# Shaping a nanobody against an archaeal winged helix-turn-helix

The target was a winged helix-turn-helix protein from an uncultured archaeon.

Target sequence: MVLDKRRDKLEIIKSILSICKNDDATKTRIVYRANLNFKTAGIYLDWLINKGLIAKDENHFKLTTKGIELLSNLQDISPLFSEVF

Starting nanobody: EVQLVESGGGVVQPGGSLRLSCAASGFTVRDANMSWVRQAPGKGPEWVSWIFARVDVTFYADSVKGRFTISRDNSKNTLYLQMNSLRPEDTALYYCATDSTSRGRTISSSQGTLVTVSS

Modelled complex:
Amino acid sequence: MVLDKRRDKLEIIKSILSICKNDDATKTRIVYRANLNFKTAGIYLDWLINKGLIAKDENHFKLTTKGIELLSNLQDISPLFSEVF
Amino acid sequence: EVQLVESGGGVVQPGGSLRLSCAASGFTVRDANMSWVRQAPGKGPEWVSWIFARVDVTFYADSVKGRFTISRDNSKNTLYLQMNSLRPEDTALYYCATDSTSRGRTISSSQGTLVTVSS
Repeated sequence: MVLDKRRDKLEIIKSILSICKNDDATKTRIVYRANLNFKTAGIYLDWLINKGLIAKDENHFKLTTKGIELLSNLQDISPLFSEVF
Repeated sequence: EVQLVESGGGVVQPGGSLRLSCAASGFTVRDANMSWVRQAPGKGPEWVSWIFARVDVTFYADSVKGRFTISRDNSKNTLYLQMNSLRPEDTALYYCATDSTSRGRTISSSQGTLVTVSS
């Protein structure tokens, strides 16, 4: 179901970005805090890096300026927009 | 006043391509979340693609990933959907939607343009 899958993906992305903004964000911490497995977390982290939303520094992940903007956007409107459709 | 006017629909053979356009007025496309939605006959609406405000981040439904590309041209205040390798199951009414003017639960959407993929 497309809507449910997109909503789940957006919530996972929002969670990962929030962790990277507020905490010491290793892959292990992201897996634990976002309730993911290592395979799934790896897929999302690779995607986020490729989109320029996070950057990897050794074993830590940090938001880029673009990542901060997306997180702000997702916090404000994501549930309302997806619920209308 | 927010207005969205779509164009580019029509009849195309399987394997063909179409580009849909959605011209916006009353808001700046770059500053809005924008999406393409389709509704096939007898089906509920399906979100096809999404582009986020101010960032160049896009999502696609699994059914169109790799075949469809959402983009915008900020100089023309226009959203696009490039549809390649079209299949009969892509037949639907396509419309664009935005949340740029709504604080609550309402979004603005266009009327829709019919895409028919058929021999």

The site was largely helical. It combined nonpolar target residues, including L10, I13, L70, L74, I77, L80 and V84, with polar ones such as K9, K66, E69, N73 and D76. Numbering is sequential along each chain and follows no antibody scheme.

Every structure and effect on binding described here was computed, not measured. Each mutant was made from, and compared with, the best design so far, called the baseline.

## 1. F52R, D56I, I107L

Together, F52R and D56I in CDR2 and I107L in CDR3 were predicted to impair binding severely. No reliable binding mode emerged, so the starting design remained the baseline. Binder F52 had rested on target L10, L70 and L74. Placing a charge among those leucines was a plausible cause, though it was not tested alone.

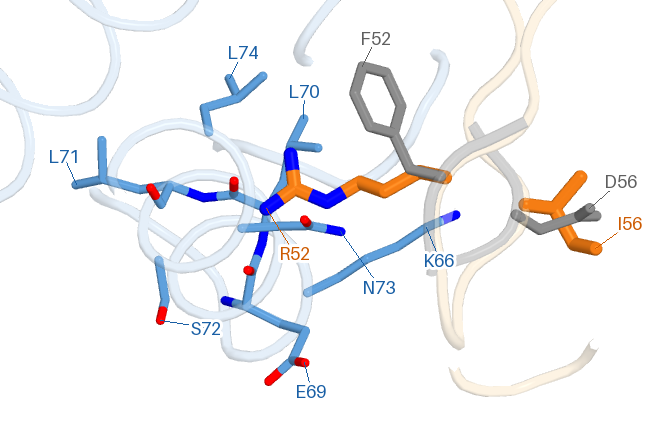
F52R and D56I overlaid on the baseline pose near target K66, L70 and L74, with old side chains gray, new ones orange and target residues blue. These views use one predicted model apiece and draw its polar contacts as dashes; only those that persist from model to model count as bonds in the text.

## 2. A53I, V55Y, I107G

The substitutions A53I, V55Y and I107G were predicted to destabilize the complex greatly, leaving its geometry uncertain, and were dropped. The backbone of binder A53 had hydrogen-bonded to target N73, while V55 lay against target K66 and E69. Larger side chains may have crowded this CDR2 turn, and glycine removed the side chain that had covered target F81, V84 and F85.

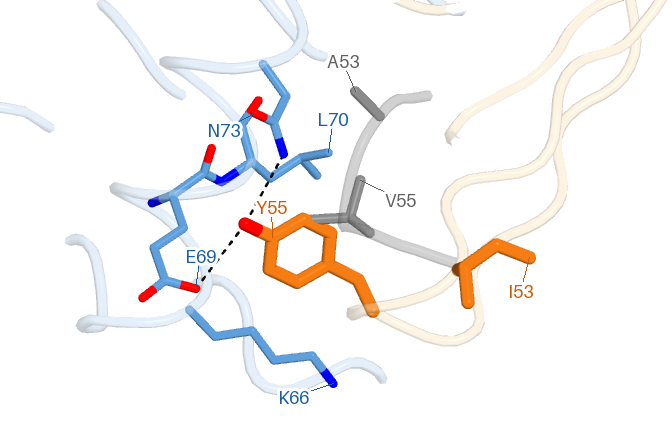
V55Y and A53I beside target K66, E69, L70 and N73.

## 3. N33D, R54E, T58E

Combining N33D in CDR1 with R54E and T58E in CDR2 was predicted to impair binding sharply. The mutant could not be placed reliably and was discarded. Binder R54 had formed a salt bridge with target E69, so reversing its charge probably turned attraction into repulsion. The other two positions had only grazed the target.

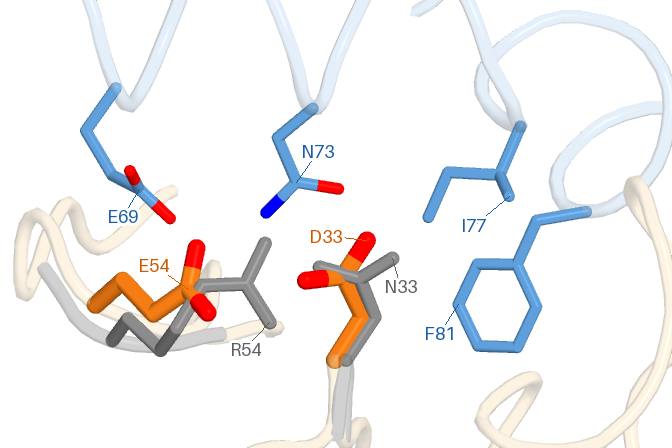
R54E and N33D overlaid on the baseline pose near target E69, N73 and I77.

## 4. V55K

V55K alone was predicted to destabilize the complex severely. It yielded no dependable model and was not kept. The binder's valine had touched target K66 and E69. Although lysine might have paired with E69, the result suggested that a long, positive side chain next to K66 could not replace a compact nonpolar one.

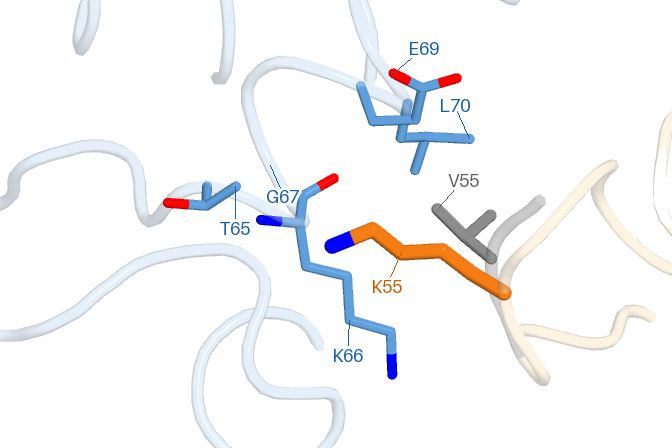
V55K overlaid on the baseline pose near target K66, E69 and L70.

## 5. F59M

F59M, at the end of CDR2, was predicted to improve binding and gave a new baseline. Methionine retained the ring's contacts with target L10, I13 and W47, and touched target K9 instead of R6. Its flexible chain may have fitted this patch more comfortably, even though binder R54 lost its packing against target E69.

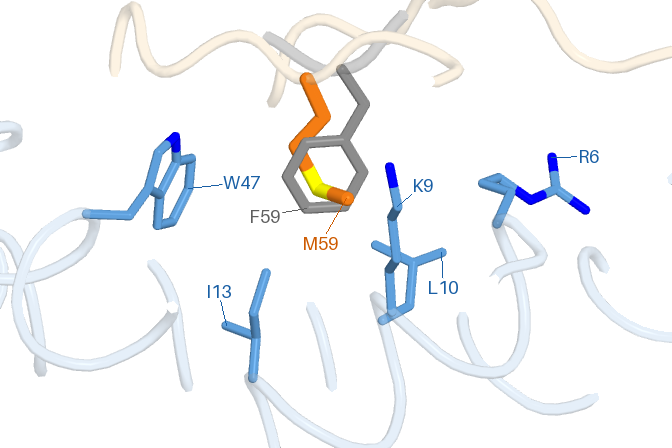
F59M among target R6, K9, L10, I13 and W47.

## 6. W50L, M59W, R105Y

The mutant carrying W50L, M59W and R105Y was predicted to impair binding and was set aside. Binder W50, at the start of CDR2, had spanned target R6, L10, I77 and F81, whereas leucine reached only F81. Tryptophan at 59 kept only target L10, and tyrosine at 105 made no lasting contact. The nanobody shifted, and its D62 lost a salt bridge to target K9. Poorer packing at 50 and 59 probably contributed.

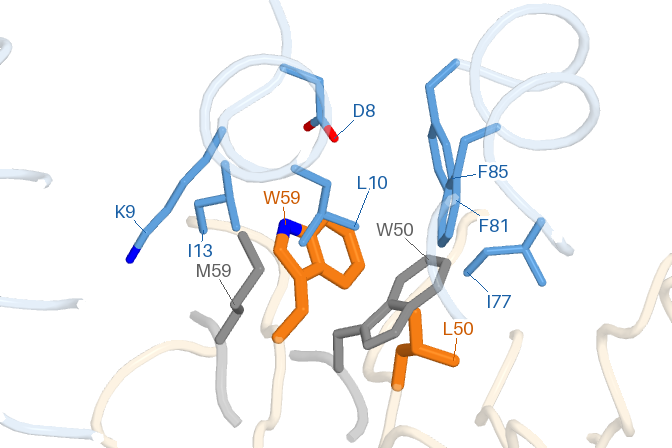
M59W and W50L near target K9, L10, I13, I77 and F81.

## 7. V55I, T101G, R105G

V55I, with T101G and R105G in CDR3, was predicted to stabilize the complex, and all three entered the baseline. Isoleucine kept contact with target E69 and exchanged K66 for L70, a suitably nonpolar partner. Binder D56 also gained a salt bridge to target K66. Positions 101 and 105 made little or no contact before or after, but the glycines could have altered the loop, so isoleucine could not take sole credit.

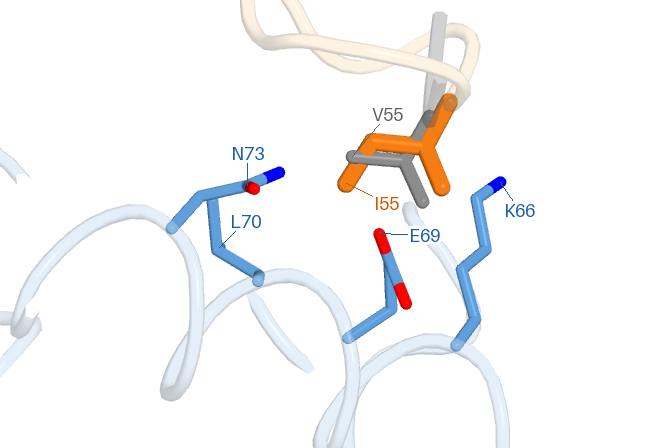
V55I beside target K66, E69, L70 and N73.

## 8. I107F

I107F, late in CDR3, was predicted to leave binding essentially unchanged, so the baseline stood. Isoleucine had contacted target L80 and F81, and phenylalanine added I77 and V84. The contacts did not explain why this wider coverage brought no benefit.

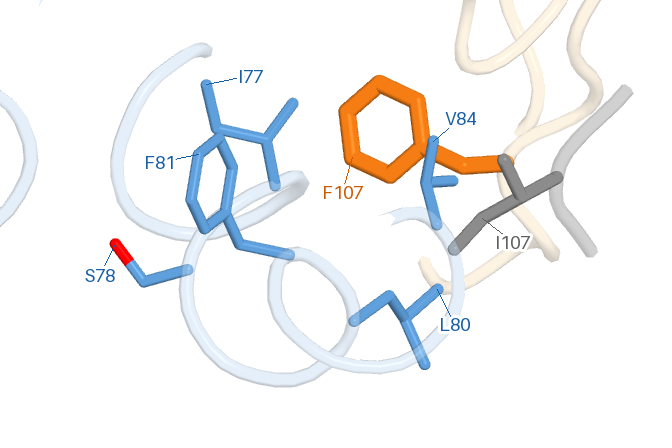
I107F near target I77, L80, F81 and V84.

## 9. W50E, F52M, A53S

Introducing W50E, F52M and A53S was predicted to impair binding greatly. No trustworthy pose was found, and none was retained. Between them, binder W50 and F52 had covered target L10, L70, L74, I77 and F81. Removing both rings while bringing a carboxylate to this nonpolar surface likely undermined the center of the interface.

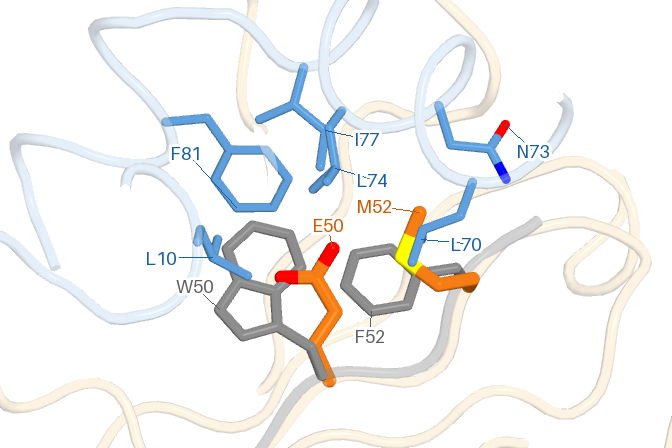
F52M and W50E overlaid on the baseline pose near target L10, L70, L74, I77 and F81.

## 10. F52W, D56S, G105N

F52W, D56S and G105N were jointly predicted to destabilize the complex markedly and were rejected. Tryptophan reached the same target residues as phenylalanine (L10, L70, L74 and I77), but the nanobody moved and its W50 lost target I77. Serine gave up the salt bridge to target K66, while asparagine only brushed target L80. Either the extra bulk or the missing charge pair could have been responsible.

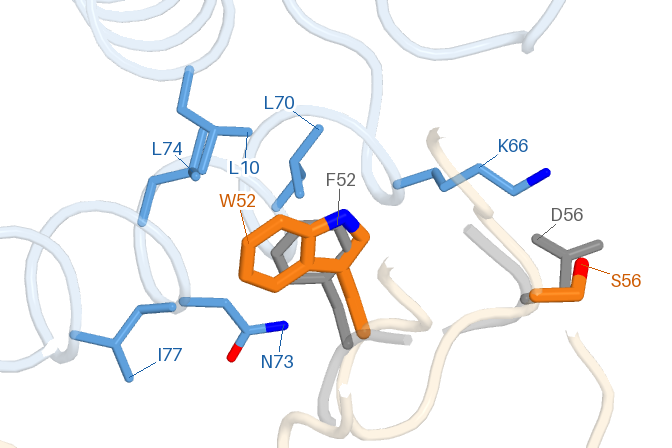
F52W and D56S near target L10, K66, L70, L74 and I77.

## 11. N33Y, W50H, D99V

The set N33Y, W50H and D99V was predicted to impair binding, leaving the baseline in place. Tyrosine and valine both met target I77 and F81, but the smaller histidine lost both and kept only L10. The pose changed, breaking the binder's hydrogen bond to target N73 and its salt bridges to target K66 and D76. The new nonpolar contacts apparently did not repay those losses.

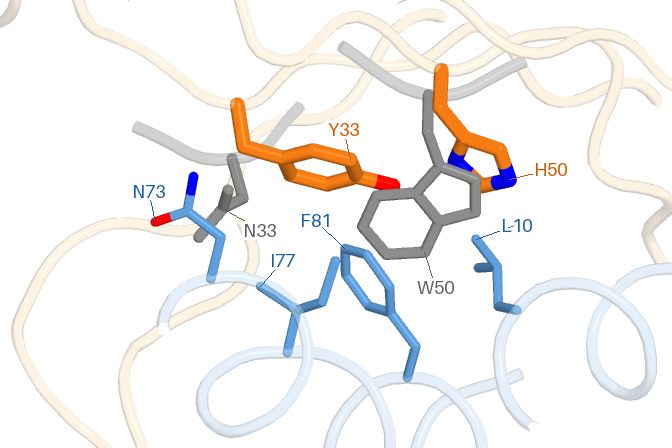
N33Y and W50H beside target L10, N73, I77 and F81.

## 12. S100A, S102R, I107F

The CDR3 substitutions S100A, S102R and I107F were predicted to improve binding and were all carried forward. Where serine had made no stable contact, binder R102 hydrogen-bonded to the backbone of target D76 and lay against L80. Arginine's length probably supplied the reach, although binder R103 lost its salt bridge to D76. Position 107 kept target L80 and traded F81 for V84, while position 100 still made no lasting contact.

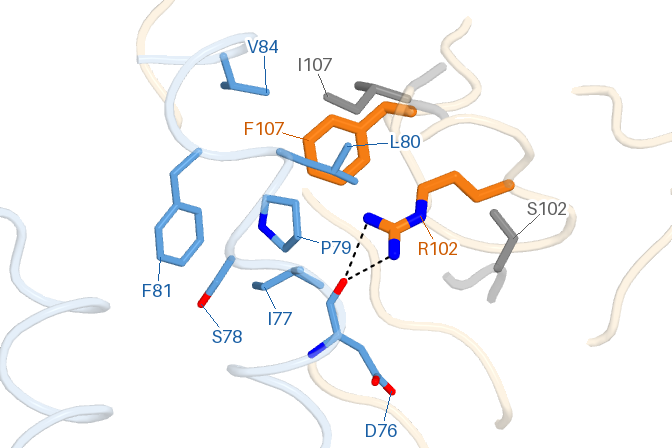
I107F and S102R near target D76, L80, F81 and V84.

## 13. W50M, F52V, V57F

Taken together, W50M, F52V and V57F were predicted to destabilize the complex strongly and were not adopted. In a shifted pose, position 50 left target L10 and I77 for F85, and position 52 lost target L70 and L74. Phenylalanine at 57 added target W47 to valine's partners, L53 and L70. An extra ring at the edge seemingly could not replace the central pair.

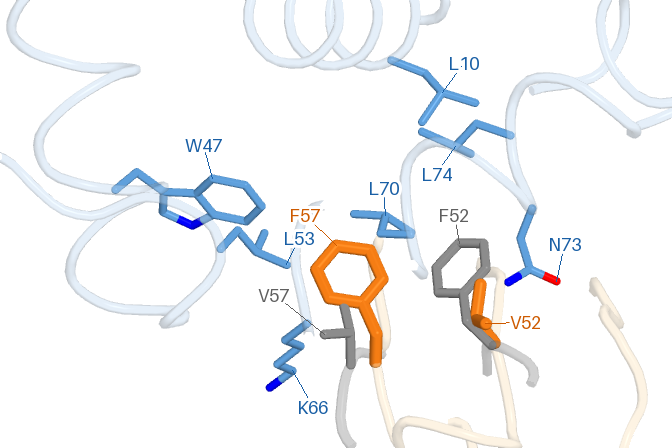
V57F and F52V near target W47, L53, L70, N73 and L74.

## 14. F107I

The reversion F107I was predicted to impair binding severely, so phenylalanine stayed. Isoleucine kept target L80 but contacted F81 and F85 in place of V84. The nanobody shifted, and its N33 and F52 lost their packing against target N73. Because the opposite substitution had been neutral in mutant 8, the ring's value appeared to depend on binder A100, R102 or both.

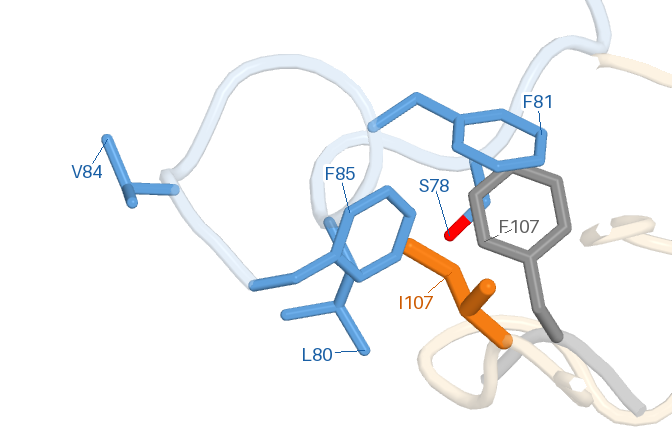
F107I beside target L80, F81, V84 and F85.

## 15. F52K, D56E, G105N

F52K, D56E and G105N were predicted to destabilize the complex greatly. They gave no credible binding mode and were dropped. Lysine put a charge where binder F52 had met target L70, N73 and L74, which was the likeliest problem. Glutamate preserved the charge that had paired with target K66, though on a longer chain, and binder G105 had been only marginally involved.

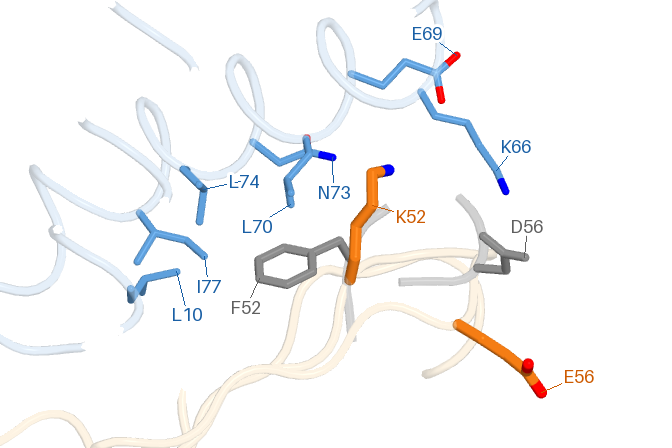
F52K and D56E near target K66, L70, N73 and L74.

## 16. F52Y, A53T, I55V

The combination of F52Y, A53T and I55V was predicted to impair binding drastically. Its pose was unresolved, and the baseline held. Tyrosine added a hydroxyl to the ring facing target L70 and L74, threonine added branching beside the backbone bond to target N73, and valine shortened the side chain touching target E69 and L70. This closely fitted loop may have had little tolerance for several small changes at once.

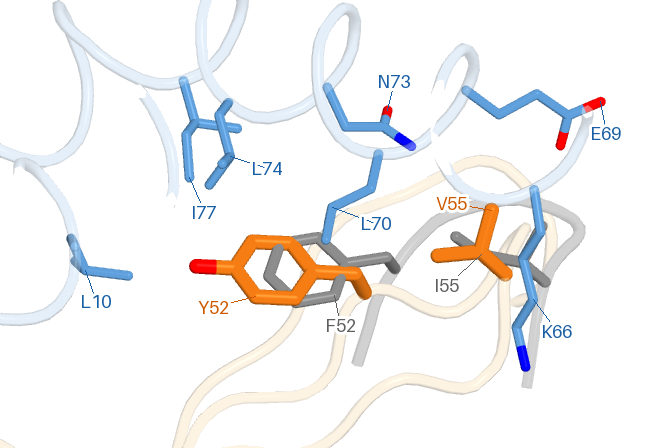
F52Y and I55V near target E69, L70, N73 and L74.

## What this target wants from a binder

Mutant 12 was the best design overall. Its accumulated substitutions, V55I, F59M, S100A, T101G, S102R, R105G and I107F, were predicted to improve binding greatly over the start, although the modelled interface was only moderately confident.

Final nanobody: EVQLVESGGGVVQPGGSLRLSCAASGFTVRDANMSWVRQAPGKGPEWVSWIFARIDVTMYADSVKGRFTISRDNSKNTLYLQMNSLRPEDTALYYCATDAGRRGGTFSSSQGTLVTVSS

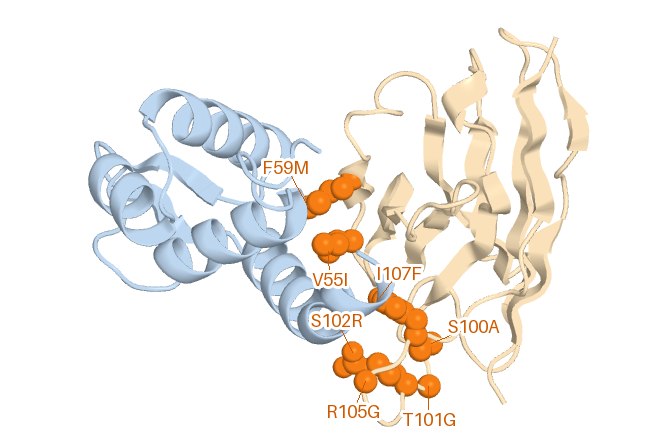
The final complex, with the target pale blue, the binder pale orange and side chains that differ from the start as orange spheres.

The predictions favored an aromatic center, with binder W50 on target L10 and I77, and binder F52 on target L70 and L74. Around it they favored nonpolar side chains: binder I55 and V57 near target L70, and a flexible methionine at 59 against target L10, I13 and W47. In CDR3, the preferred arrangement combined an arginine at 102, reaching the backbone of target D76, with a phenylalanine at 107 over target L80 and V84.

Polar contacts completed the modelled interface. Binder R54, D56 and D62 formed salt bridges with target E69, K66 and K9, respectively, and the backbone of binder A53 hydrogen-bonded to target N73.

Single substitutions argued against lysine at 55 and, in the final CDR3, isoleucine at 107. The predictions also disfavored every mutant that replaced binder W50, F52 or A53, or altered R54 or D56. Those changes always came in groups, so their individual costs remained uncertain.